# Designing a minibinder against a minor tail protein

This site on the minor tail protein mixes two kinds of chemistry: its helices expose greasy side chains, with charged groups and loop backbone close by. A binder has to cover the nonpolar surface while compensating any polar group it takes out of water.

Target sequence: MSLRSEDIPLIKQLEDVLVGELDRQYLDGEIESDSTGSAHFDAVDGEITGKPDWFKAVRAVVEALWEEEGR

Starting binder, 92 residues: MSRRLPRRERFRRIREAVENIPEEIFEELEELVEEILESIEEGDRERFFRALDRIAEIIEEELGIPAHLGEGGYYDVVAFLANMMVKIRRRR

Predicted complex (target, then binder):
């Protein structure tokens, strides 16, 4: 069973929301350093070093989806 | 050596995996997604991470999605979650 072509714009929108929130956390200094002292987010590759706040990241995605549903 | 696929390729593979989830695994994942949504509404971070970690275990072990990439490895789990939420929305 395949996702339909009409779902792909919404899925891409949600990925953009995820990337944007992680980028915000990085720029605001909210990603906790890992054991090597590093914190980084590469928005192009979706690569993360350290501990972002994943609760906030998923909340941003969920809120974007709920907005699309008209809640 | 770690294998790190480009973000767009990882995301494409995640979409395909969500499309092909066996029904019994989908039912377990759907319950966990509901737990994620409730934990967000309640502000319950501990409940959130228990459910997220369980999702990560399932998708790695049953669907072959690399979910164990250290603390940064949740990106693909969250990408999977986003796709799941869209699929669940369609069924309703």
């Amino acid at each position: 069973m395949s996702l339909r072509s009409e779902d792909i714009p919404l899925i891409k929108q949600l990925e953009d929301v995820l990337v944007g929130e992680l980028d915000r956390q990085y720029l605001d200094g909210e990603i906790e350093s890992d054991s090597t002292g590093s914190a980084h987010f590469d928005a192009v590759d979706g690569e993360i070093t350290g501990k972002p706040d994943w609760f906030k990241a998923v909340r941003a995605v969920v809120e974007a989806l709920w907005e699309e549903e008209g809640r | 050596m770690s294998r790190r696929l480009p973000r767009r390729e990882r995301f494409r593979r995640i979409r395909e995996a969500v499309e092909n989830i066996p029904e019994e695994i989908f039912e377990e994942l759907e319950e966990l997604v509901e737990e994620i949504l409730e934990s967000i509404e309640e502000g319950d971070r501990e409940r959130f991470f228990r459910a997220l970690d369980r999702i990560a275990e399932i998708i790695e072990e049953e669907l072959g999605i690399p979910a164990h990439l250290g603390e940064g490895g949740y990106y693909d789990v969250v990408a999977f979650l986003a796709n799941m939420m869209v699929k669940i929305r369609r069924r309703r």

All structures and binding outcomes here came from computation, not experiment. Each candidate was built on the baseline, the best design up to that point, and compared with it. Edits always refer to the binder.

Candidate 1 made two edits in helix 4, V78I and V86D. V78 lay against target L18, W54 and V58, and V86 against target D7, L10 and I11. The predicted verdict was detrimental, so the baseline stood. I78 kept the same partners, but D86 only grazed L10 and I11. A carboxylate probably suited that greasy patch beside an aspartate poorly, though neither edit was tested alone.

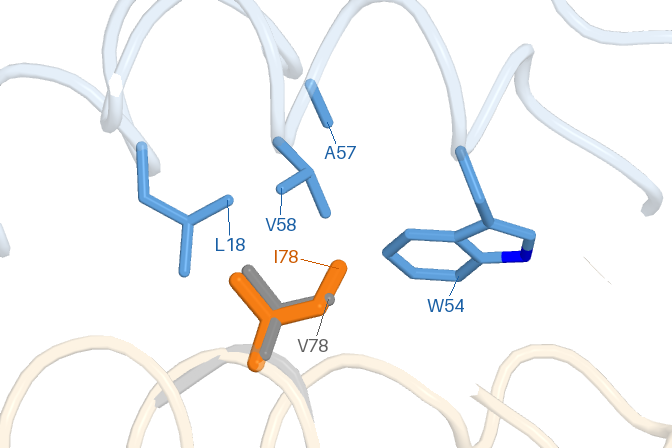
V78I with target L18, W54, A57 and V58; in the close-ups, old side chains are gray, new ones orange and target residues blue. Dashes in these pictures mark polar contacts in a single prediction; some don't hold up in repeat predictions, and the text doesn't count them.

Candidate 2 carried R15L in helix 1, where the arginine had rested on target I11. For binding, the edit was predicted to be beneficial, and it entered the baseline. L15 touched target L3 and I11 only lightly, while binder F11 gained target K12. Removing a charge from nonpolar surroundings may have mattered more than new packing.

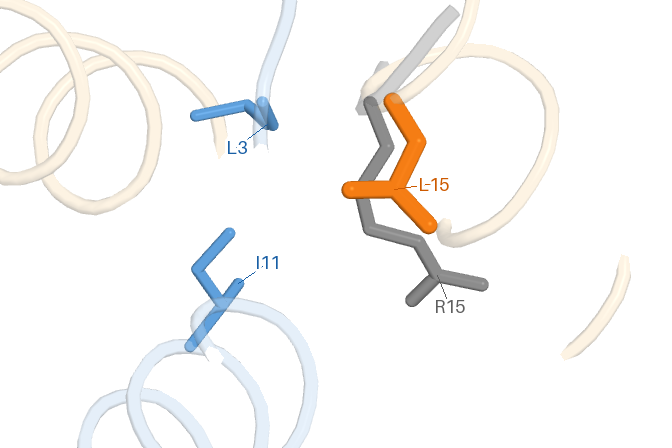
R15L with target L3 and I11.

Candidate 3 combined R45K and R91W. R45, in helix 3, formed a salt bridge with target D53 and leaned on target F55; R91 had no steady partner. Against the baseline, predicted binding was about the same, and neither edit was kept. K45 held F55 but lost the bridge, and W91 reached target M1. The effects may have been small or may have cancelled.

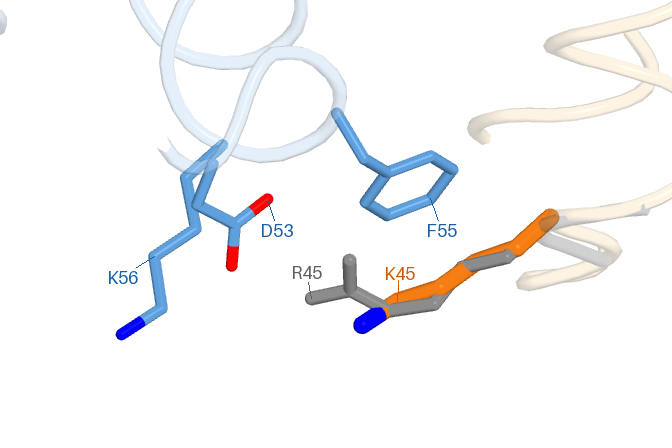
R45K with target D53, F55 and K56.

Candidate 4 introduced G72S at a loop glycine that skimmed target I48, G50 and W54. The computed verdict was inconsequential, leaving the baseline unchanged. S72 merely brushed target G46, I48 and W54, apparently fitting without adding much.

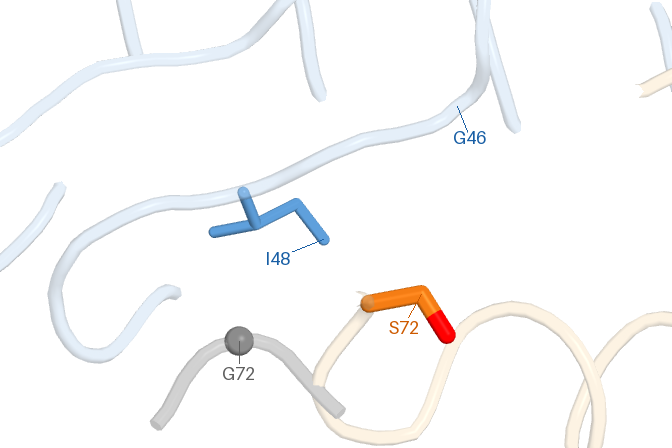
G72S with target G46 and I48, the old binder overlaid on the new pose.

Candidate 5 paired D44I with V86Y. Loop residue D44 grazed target F55, and V86 sat on target D7, L10 and I11. The pair was predicted to harm binding and was dropped. I44 remained peripheral. Y86 hydrogen-bonded to D7 and reached target L14, but binder A82 lost L14 and binder M85 lost target L65. The large ring may have crowded its neighbours.

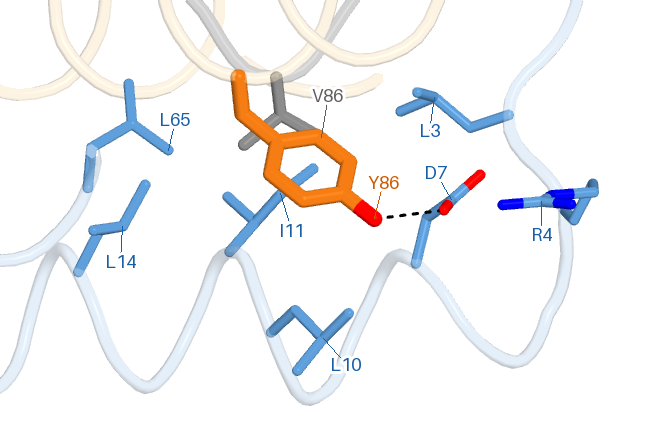
V86Y with target L3, R4, D7, L10, I11, L14 and L65.

Candidate 6 made Y75F and N83T in helix 4. Y75 hydrogen-bonded to target E15 and lay against L18, V19, L22, G46 and I48; N83 touched target I11. This variant was expected to bind more tightly and became the baseline. F75 gave up the hydrogen bond and I48 but gained target F41, while T83 stayed on I11. A plain ring plausibly suited this largely hydrophobic pocket, although threonine could also have contributed.

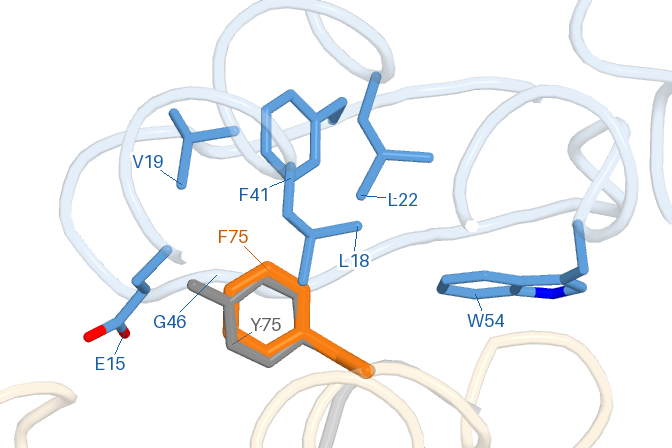
Y75F with target E15, L18, V19, L22, F41, G46 and W54.

Candidate 7 tried Y74W and F75Y. Loop residue Y74 rested on target W54, and F75 occupied the pocket just described. The predicted verdict was detrimental, so both edits were discarded. W74 still touched W54, while Y75 regained its bond to target E15 and lost F41. This again suggested that the hydroxyl did not repay its burial, but the tryptophan confounded the comparison.

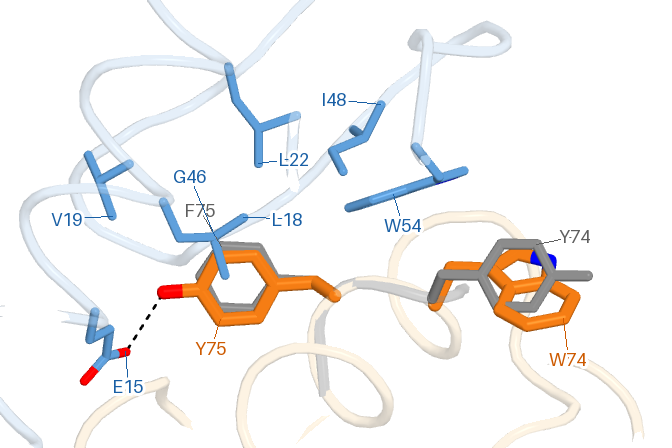
F75Y and Y74W with target E15, L18, V19, L22, G46, I48 and W54.

Candidate 8 combined L37E and E71Q. L37, in helix 2, touched target V62, and loop residue E71 lay loosely near target D34 and G50. For binding, the pair was predicted to be beneficial, and both were carried forward. E37 hydrogen-bonded to target W66, which binder I40 now also touched; Q71 had no steady contact. Either the new bond or the removal of negative charge near D34 could explain the gain.

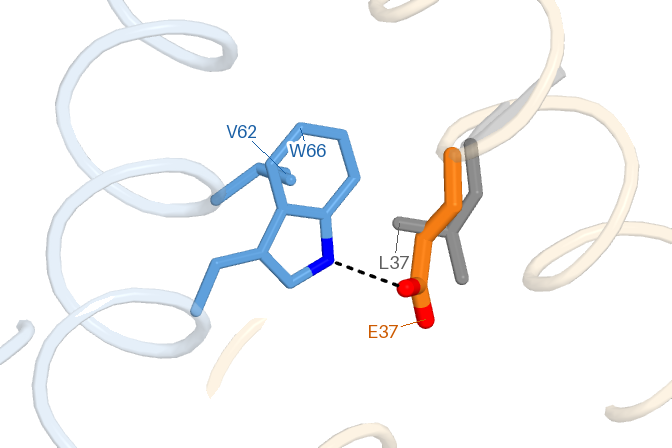
L37E with target V62 and W66.

Candidate 9 carried R10K in helix 1, where arginine hydrogen-bonded to the backbone of target D45 and G46. Predicted binding was weaker than the baseline's, so arginine stayed. K10 formed a salt bridge with target E47 instead, and binder R7 lost its bridge to target E15. Charge alone seemed insufficient: arginine's broad guanidinium can span neighbouring backbone carbonyls more readily than lysine's amine.

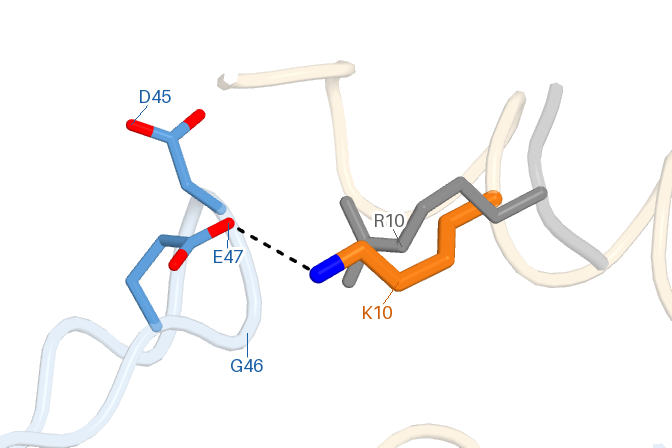
R10K with target D45, G46 and E47.

Candidate 10 made E19W and A79L. E19, in helix 1, hydrogen-bonded to target S2 and the L3 backbone; A79, in helix 4, grazed target L18. The computed verdict was inconsequential, and the baseline remained. W19 lay against target M1, L3 and I11, and L79 against target E15. Added packing perhaps just offset the lost hydrogen bonds.

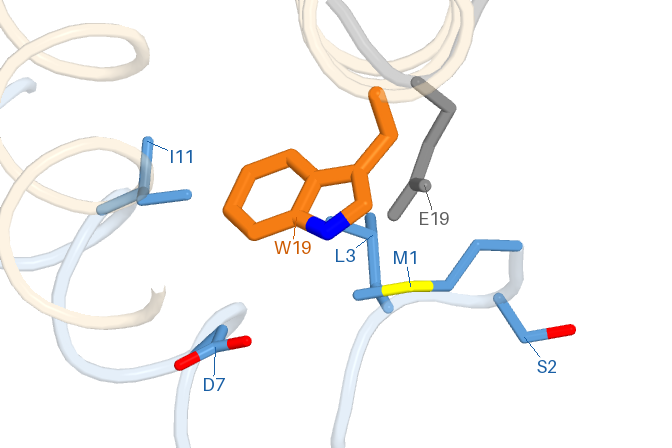
E19W with target M1, S2, L3, D7 and I11.

Candidate 11 introduced V86L and R89L in helix 4. V86 touched target L3, D7, L10 and I11, while R89 lay on target L65 and formed a salt bridge with E69. The pair was predicted to harm binding and was set aside. L86 lost L3, and L89 kept its packing without the bridge. Either loss could have been responsible.

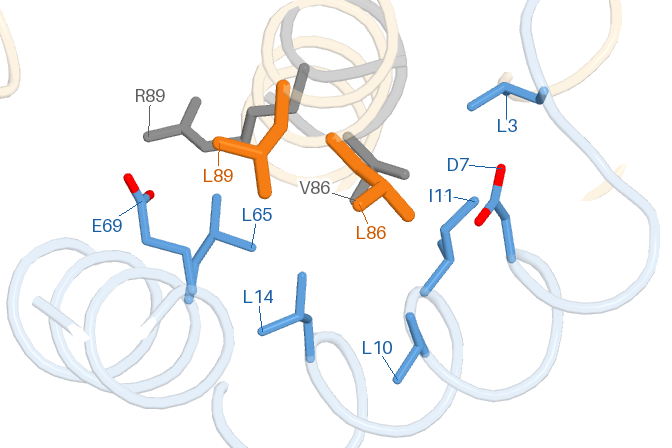
V86L and R89L with target L3, D7, L10, I11, L14, L65 and E69.

Candidate 12 paired V86A, at that same patch, with R91L, where arginine grazed target M1. The variant was expected to bind more weakly than the baseline and was not kept. A86 retained only target I11, while L91 stayed marginal. Alanine probably underfilled the space, although binder E37 also lost its bond to target W66.

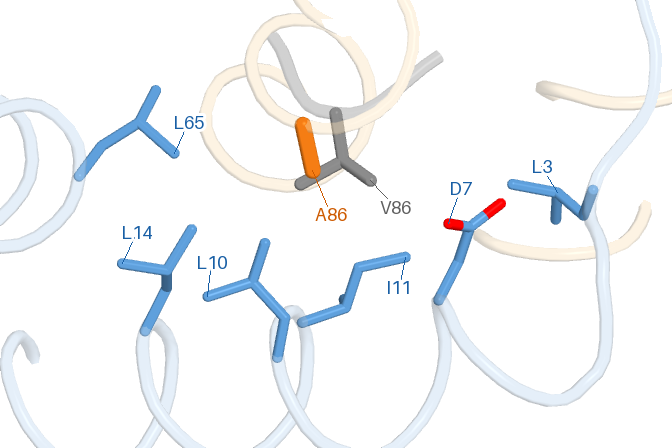
V86A with target L3, D7, L10, I11, L14 and L65.

Candidate 13 revisited G72S on the updated baseline, where glycine skimmed target I48, G50, P52 and W54. The predicted verdict was inconsequential, and glycine stayed. S72 hydrogen-bonded to target E47 and the I48 backbone, but binder R10 lost its bond to target G46. The new bonds may simply have replaced others, including bonds to water.

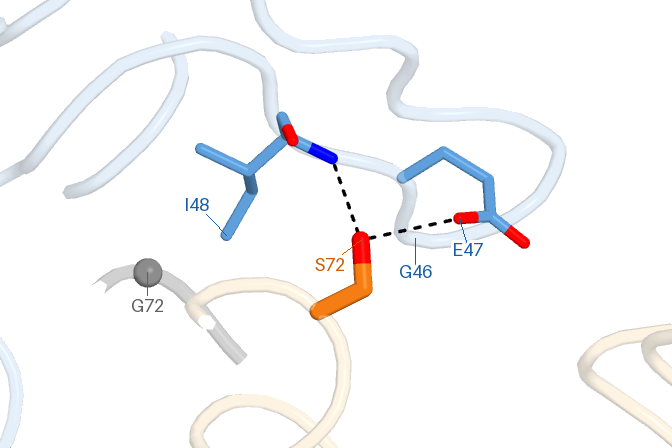
G72S with target G46, E47 and I48, the old binder overlaid on the new pose.

Candidate 14 combined I36L in helix 2 with A79T. The old residues lightly touched target V58 and L18, respectively. For predicted binding, the pair made little difference and was not adopted. L36 also brushed target V62, and T79 target E15, probably too faintly to matter.

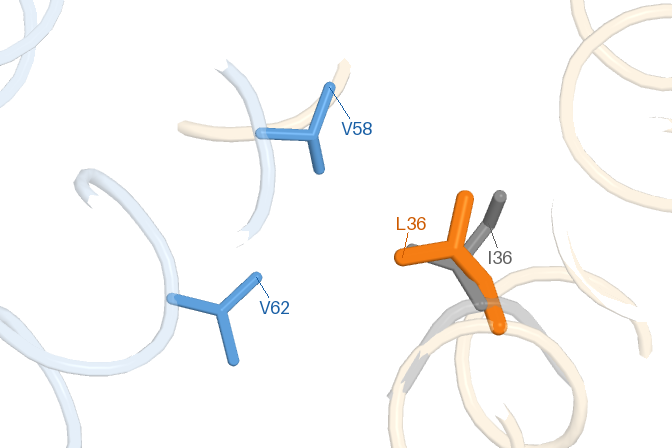
I36L with target V58 and V62.

Candidate 15 made F11E and E19I in helix 1. F11 lay on target I11 and K12, and E19 bonded to target S2 and L3. Predicted binding roughly matched the baseline, which was retained. E11 formed a salt bridge with K12 but sat near the like-charged target E15; I19 only rested on L3. Several other contacts vanished too, so the contacts did not readily explain the tie.

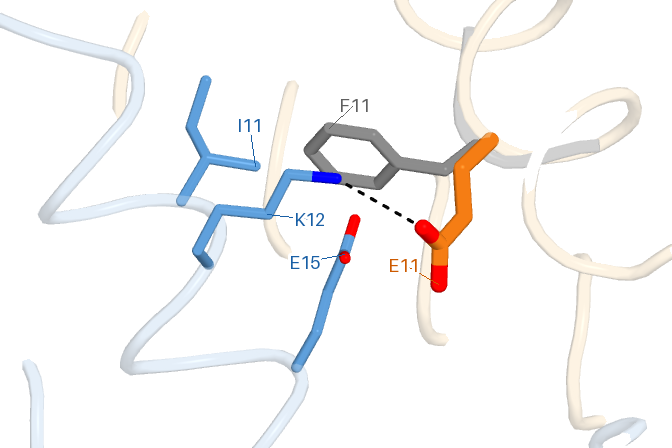
F11E with target I11, K12 and E15.

Candidate 16 tried R10H and E19Y, replacing the residues that bonded to target D45 and G46 and to target S2 and L3. The predicted verdict was strongly detrimental, and both were rejected. H10 had no steady contact, and Y19 lay on target M1, S2 and L3 without hydrogen bonds. Since other replacements at 19 had appeared in neutral pairs, losing arginine was the likelier cause.

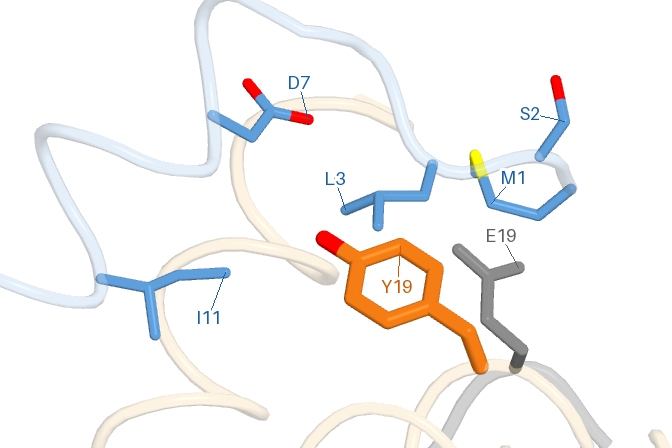
E19Y with target M1, S2, L3, D7 and I11.

Candidate 17 paired E19L with Y74V. E19 bonded to target S2 and L3, and Y74 rested on target W54. The pair was predicted to harm binding, so the baseline held. L19 kept only packing against L3, while V74 still touched W54. Valine may have covered the indole less well, but the lost bonds at 19 could also have counted.

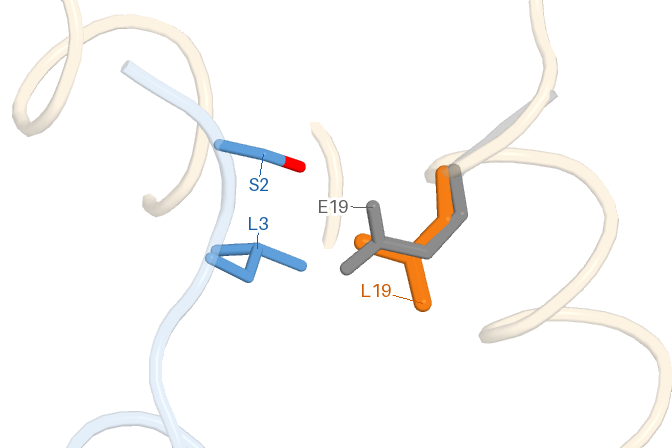
E19L with target S2 and L3.

The best design was candidate 8, carrying R15L, L37E, E71Q, Y75F and N83T. It had a confidently modelled interface and was predicted to bind far better than the start.

Final sequence: MSRRLPRRERFRRILEAVENIPEEIFEELEELVEEIEESIEEGDRERFFRALDRIAEIIEEELGIPAHLGQGGYFDVVAFLATMMVKIRRRR

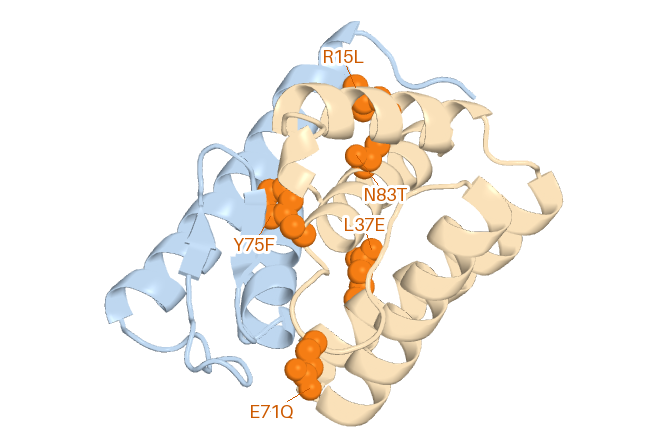
The final complex, with the target pale blue, the binder pale orange and side chains that differ from the start as orange spheres.

The predictions favor a nonpolar core built around binder helix 4: F75 in the pocket of target L18, V19, L22 and F41, V78 against target W54 and V58, and a compact V86 on target L10 and I11. Binder I40, F48, F49 and Y74 extend the cover around target W54 and F55, while leucine at 15 suits target I11 better than arginine.

Around that core, the favored design has specific polar partners. Arginine at binder position 10, facing the backbone of target D45 and G46, has the clearest support. Binder E37 meets target W66, and binder R7, R45, R89 and R90 pair with target E15, D53, E69 and D7, though none was tested alone.

The predictions argue against replacing R10 and, less firmly because the edits came in pairs, against charge or a change of size at 86, a hydroxyl at 75, replacing Y74 or removing the charge at 89. Extra contacts at binder positions 72, 79 and 91 brought no evident predicted gain.